# Fitting a minibinder against a helix and a strand edge

A site that sets a helix beside a strand poses a mixed chemical problem. Greasy side chains need covering, backbone groups need hydrogen-bond partners, and nearby charges need either water or a counterpart. Here a 66-residue minibinder faces such a site on a DUF4406 domain-containing protein from Prevotellaceae.

The target sequence: MSKKKIYISSPITGYNLNERHKFFARIEKELTILGYKAVNPMSKPLSDSAPYTEHMKEDLRLLLGCDGIVVPNRWRCSKGCETERRVADACGIPVVGVIGEAHDLQILNAI

The starting binder: MMTRRERRRFRRRVHALAAPYVPAGGSRKERRRFLRIMDRSARANHALSPGIPVAEIVAAFGKLAQ

A model of the two together, with the target as the first chain:
């Protein structure tokens, strides 16, 4: 009945922030079209200037409230994404989909 | 690895199977995006598990959008 909440995990640090905002917004829209409630960590009210560790704490808090996670294929290449994937695995939050090499959303496990 | 012709045939099949699940009231742009996501997702699942009928994959994802 209520929509499943899906966390969007993708690298942010070291990327153009405007491009990342647009990318996360696109994945959010795609998840919404598929009937999920998207949790976009770039939409949190925390200032872009806040320390990395404050961002990571809030992002993990958001993840822990989700029913599933979408991860990039190369999640091991980003410390933030790797942390999110390992927390999701430890907490029984299933990987619902992946962001492929073409930066495209692919659903692999519909919940 | 699918040929260009096989890829086109697969996409057409997925779009036909997914058509009943397109969310009502969406724009043409939203309909196209829905069908693209279904196609990408069905193709990824088919590559991982070729024994699962494509119709079953599409039905599972399509019901989410209802």

The binder's second helix lies across the target's helix around I33 and L34 and its strand from D104 to I107. The third helix reaches the target loops that follow each. All structures and outcomes here are computed rather than measured, reflecting how a model judges each predicted interface. Each candidate is built on the running best, initially the starting binder.

## The strand's end and the helix's flank

Binder N45 hydrogen-bonds to the backbone of target I107. If N45K goes in, is the complex more or less stable? Much more stable, the model predicts, and N45K is carried forward. The lysine rests against target L108 and hydrogen-bonds to its backbone and to N109. Its length probably brings these loop partners within reach.

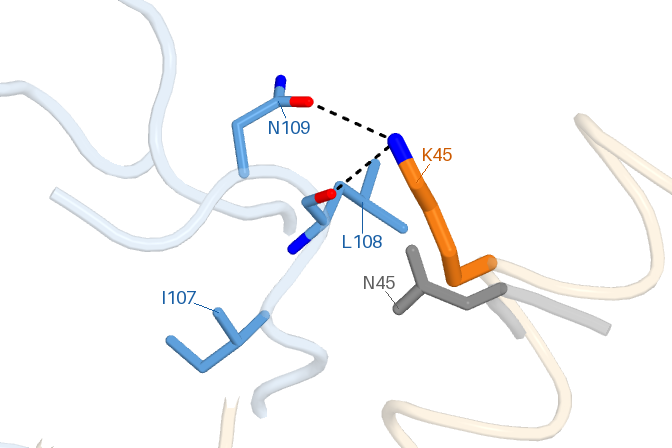
N45K beside target I107, L108 and N109, with the old side chain gray, the new one orange and the target's residues blue. These views use one predicted model apiece and draw its polar contacts as dashes; only those that persist from model to model count as bonds in the text.

G26, in a binder loop, has no steady contact with the target. Would swapping the running best for the G26F candidate improve our hit? Yes, it is a predicted improvement, and G26F stays. The ring lies against target I33, plausibly covering hydrophobic surface that glycine cannot reach.

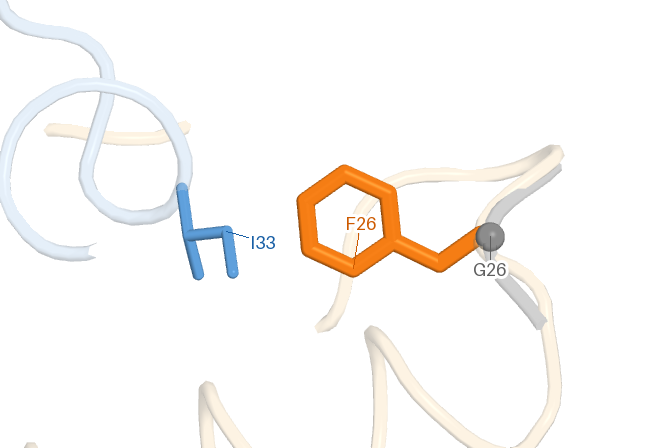
G26F beside target I33.

Binder K45 now engages target L108 and N109. Does K45L reduce the binder's hold? Yes, the predicted hold falls sharply. Leucine only grazes target L108, and its side chain cannot form hydrogen bonds, which suggests that lysine's polar tip matters.

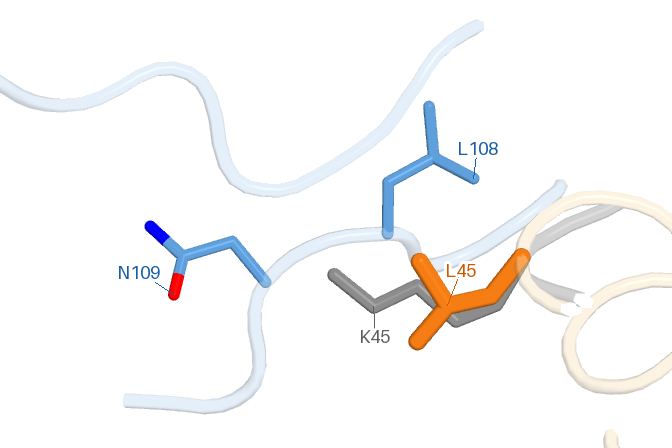
K45L beside target L108 and N109.

## Across the middle of the site

Binder R33 lies against target E30 and I33, forming a salt bridge with the glutamate. Binder S41 touches target Q106 and I107 and hydrogen-bonds to the latter's backbone. What should we expect R33M+S41V to do to binding? Probably weaken it greatly. Methionine meets target K29 and I33, and valine meets I107, but the salt bridge and backbone bond are gone. Either replacement could be responsible.

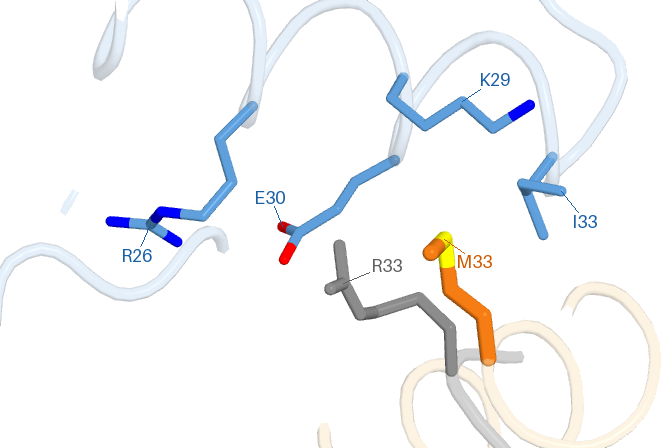
R33M beside target R26, K29, E30 and I33.

Binder F34 covers target I33 and L34. Is F34V favorable or unfavorable? Strongly unfavorable in the prediction. Valine reaches only target I33, and the binder's third helix also loses contacts. The side chain seems too small for this patch.

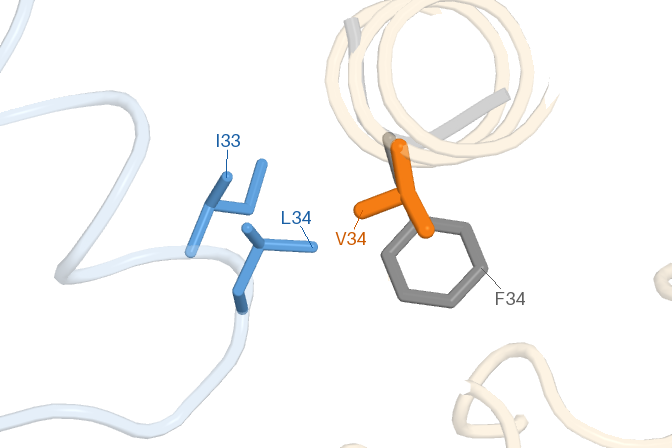
F34V beside target I33 and L34.

Binder A44 touches target Q106, while binder F61 spans target I107, L108 and A110. Is A44I+F61V a better binder than the running best? No, it is predicted to be poorer. Isoleucine adds contact with target L108, but valine keeps only I107, and hydrogen bonds from binder R40 and K45 disappear. Crowding at 44 and lost coverage at 61 are both plausible causes.

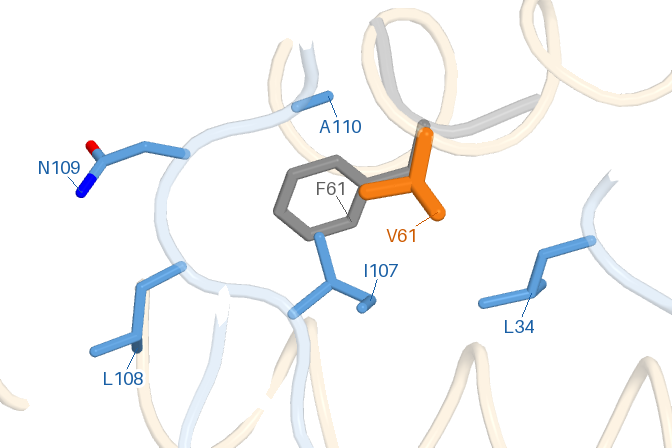
F61V beside target L34, I107, L108, N109 and A110.

Back at binder F34, over target I33 and L34, would F34I make the complex more or less stable? Less stable, according to the model. Isoleucine touches both target residues, which may explain why it costs less than valine, but it probably covers them less fully than the ring.

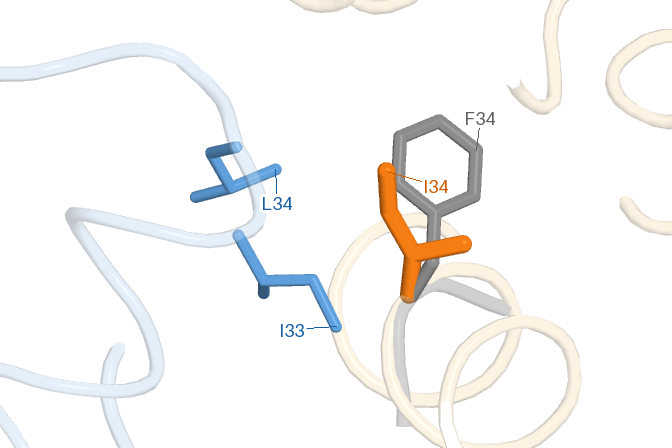
F34I beside target I33 and L34.

Would F61L, replacing the binder ring that spans target I107, L108 and A110, improve our hit? No, the prediction is a lateral change, so F61 stays. Leucine touches only target I107, suggesting that the ring's wider reach is dispensable.

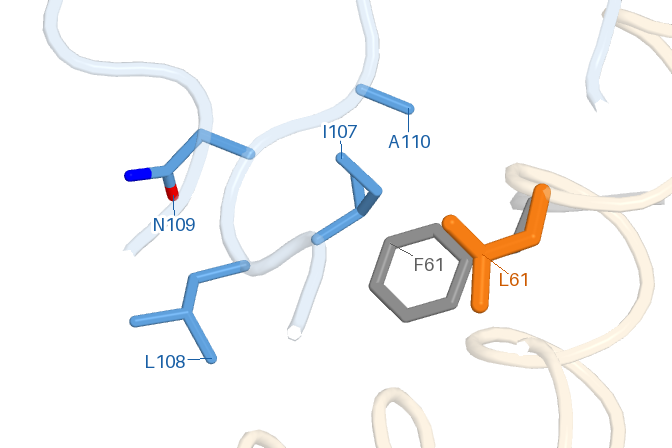
F61L beside target I107, L108, N109 and A110.

## Around the rim

Binder F26 leans on target I33. Does F26Y loosen the hold? No, the modelled hold is about the same, and F26 remains. Tyrosine keeps the packing and adds a hydrogen bond to the backbone of target I33. At an exposed edge, that bond may merely replace one with water.

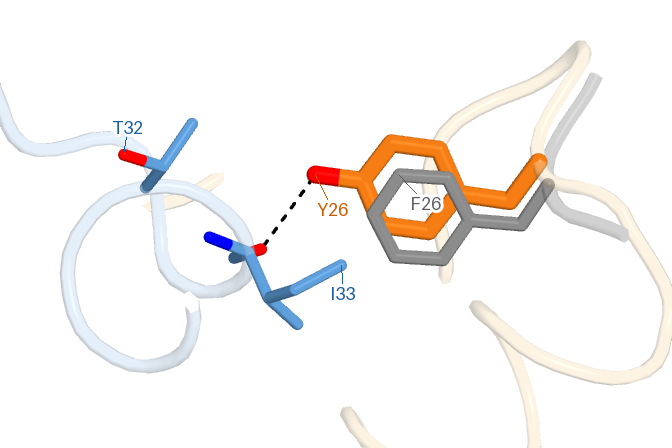
F26Y beside target T32 and I33.

Binder R33 pairs with target E30 and touches I33, but sits near the positive charge of target K29. What is R33Y expected to do to binding? Probably weaken it. Tyrosine contacts all of these and hydrogen-bonds to the glutamate. A rigid ring and a neutral bond may not repay the lost salt bridge.

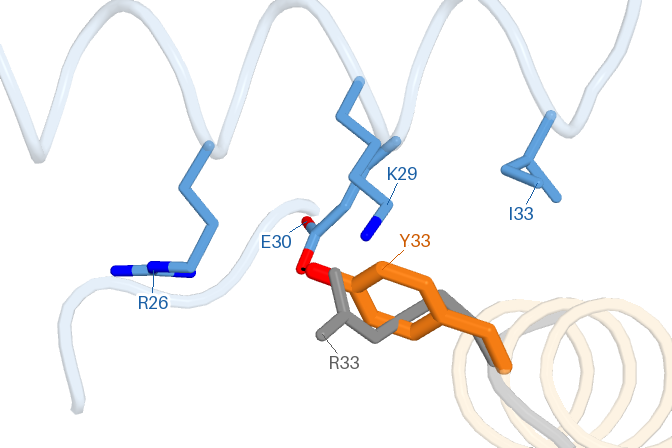
R33Y beside target R26, K29, E30 and I33.

Binder L48 rests on target L108. Is L48F favorable or unfavorable for binding? It is computed to be unfavorable. Phenylalanine meets the same residue, so the contacts do not explain the loss.

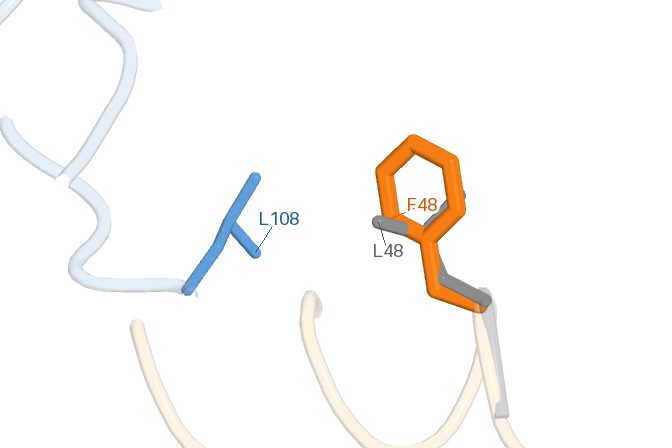
L48F beside target L108.

## The strand edge and neighboring loops

Binder F26 covers target I33, and binder S41 bonds to the backbone of target I107. Does F26L+S41Q bind better than the running best? No, it is predicted to bind far more poorly. Leucine makes no steady target contact, while glutamine touches target L34 and I107 and bonds to the backbones of L105 and I107. The lost ring, glutamine's bulk or both could outweigh the added bonding.

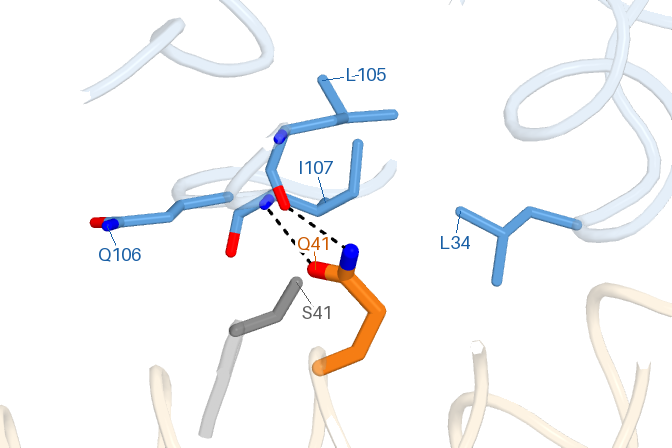
S41Q beside target L34, L105, Q106 and I107.

Binder L64 sits against target Y36 and A110, and binder A65 shares a backbone hydrogen bond with target L34. With L64F+A65G, is the complex more or less stable? The model says less stable. The ring adds contact with target L34, but glycine loses the bond and only brushes that residue. Glycine may fray the helix end, though this candidate cannot separate the replacements.

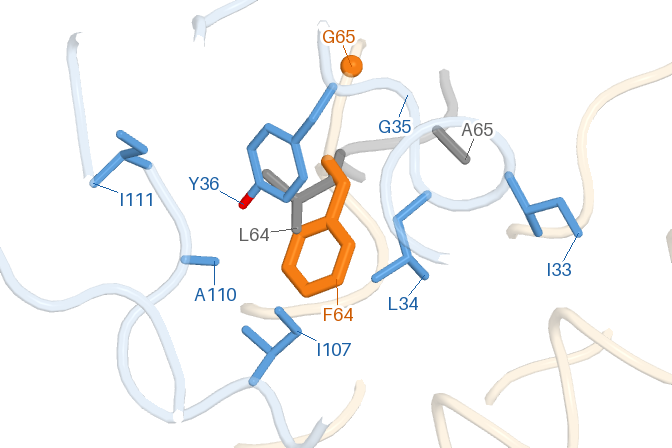
L64F+A65G beside target L34, G35, Y36 and A110.

Binder S41 and F61 both meet target I107, with the serine also touching target Q106 and the ring L108 and A110. Would S41T+F61I improve our hit? No, it is a large predicted setback. Threonine keeps the backbone bond, but both new residues touch only target I107, and binder K45 loses its bond to target N109. Both side chains branch close to the backbone, and either may fit awkwardly.

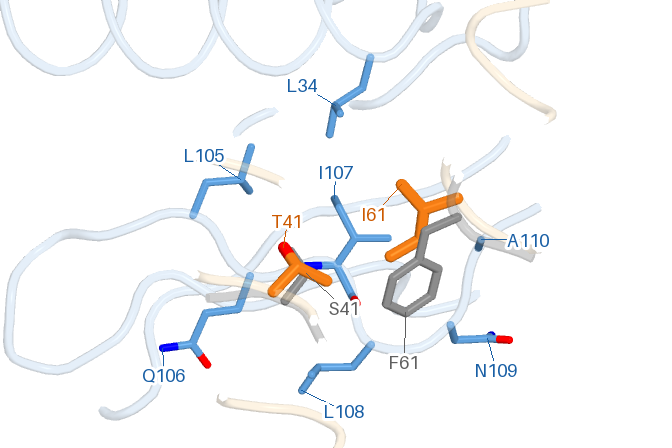
S41T+F61I beside target L34 and L105 through A110.

## The helix face and its surroundings

Binder R33 forms its salt bridge with target E30 near target K29, while binder I37 touches target E30 and L34. Does R33L+I37L reduce the hold? No, the predicted hold becomes firmer, and both replacements are carried forward. Binder L33 lies against target K29 and I33, and binder L37 spans target E30, I33 and L34. Better hydrophobic coverage and less repulsion from the target's lysine may outweigh the lost salt bridge, but neither leucine is tested alone.

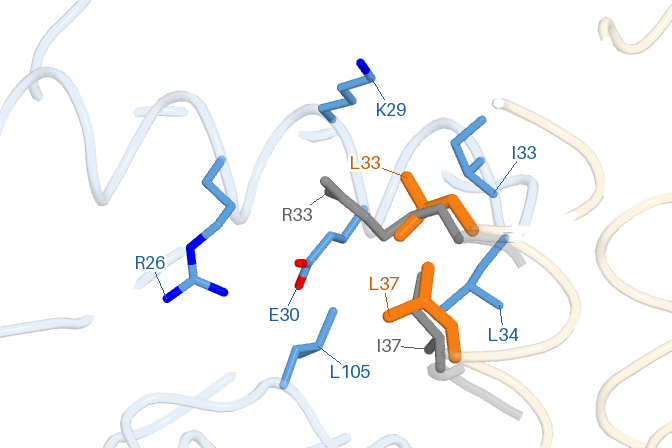
R33L+I37L beside target K29, E30, I33 and L34.

Binder L35 has no steady target contact, and binder S41 still bonds to the backbone of target I107. What should we expect L35F+S41N to do to binding? Probably nothing, so neither replacement is kept. Phenylalanine also finds no steady partner, while asparagine preserves the backbone bond. A compact polar alternative to serine appears tolerable, at least in this pairing.

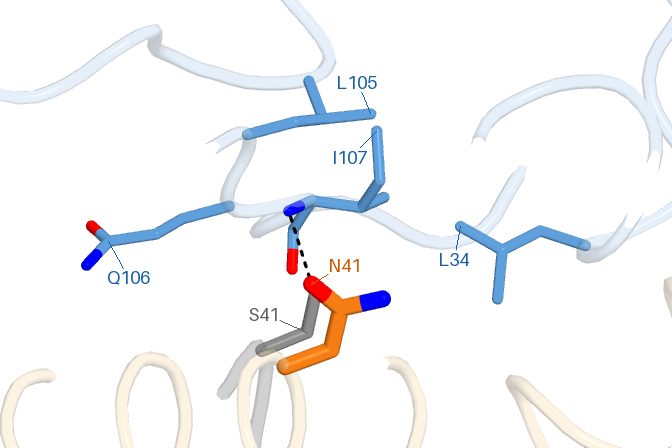
S41N beside target L34, L105, Q106 and I107.

Is S41L, which replaces that same binder serine beside target I107, favorable or unfavorable? The prediction is strongly unfavorable. Leucine touches target L34, Q106 and I107 but cannot supply the hydrogen bond. It probably covers a polar backbone group without giving it a partner, and it may crowd its neighbors.

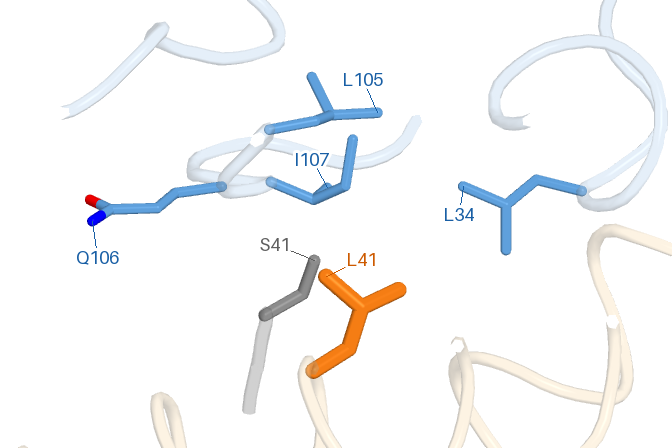
S41L beside target L34, L105, Q106 and I107.

Binder L64 nestles against target Y36 and A110. Is the L64P candidate a better binder than the running best? No, it is modelled as poorer. Proline touches target G35 and Y36 but loses A110, and it may distort the binder's third helix.

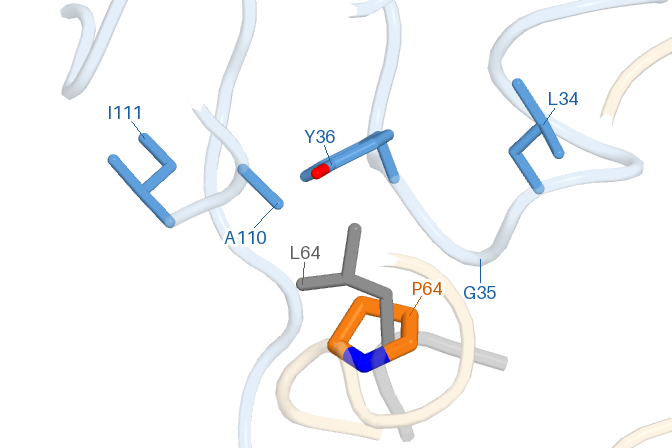
L64P beside target L34, G35, Y36, A110 and I111.

## What this target wants

The overall best is G26F+R33L+I37L+N45K. It is predicted to bind far better than the start, with a confidently modelled interface.

Its sequence: MMTRRERRRFRRRVHALAAPYVPAGFSRKERRLFLRLMDRSARAKHALSPGIPVAEIVAAFGKLAQ

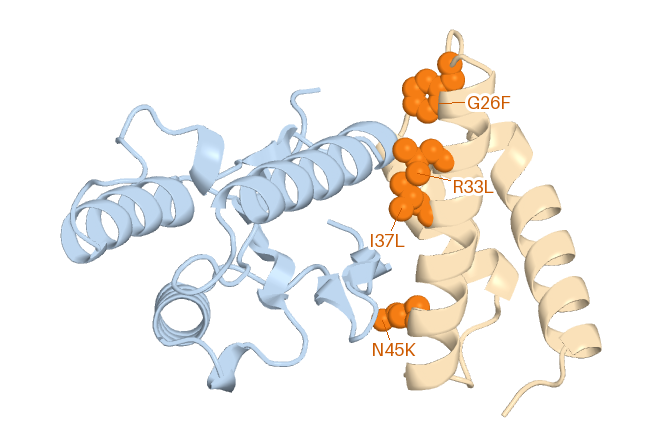
The whole final complex, with the target pale blue, the binder pale orange and the side chains of G26F+R33L+I37L+N45K as orange spheres.

Over target I33 and L34, the predictions favor broad hydrophobic cover from the binder: an aromatic ring at 26, phenylalanine at 34, and leucines together at 33 and 37.

Along the target's strand and following loop, they favor well-placed polar groups. Binder position 41 suits serine, or apparently asparagine, bonded to the backbone of target I107. Position 45 suits lysine, which reaches target L108 and N109. Binder R40, never varied, links target E30 and the backbone of L105. Around these, the favored binder keeps leucine at 48 and 64 and accepts phenylalanine or leucine at 61.

The predictions argue against leucine at binder positions 41 and 45, smaller branched residues at 34, tyrosine at 33, phenylalanine at 48 and proline at 64. Extra contacts alone are a poor guide, since the favored designs cover the greasy helix while also keeping the target's backbone hydrogen-bonded.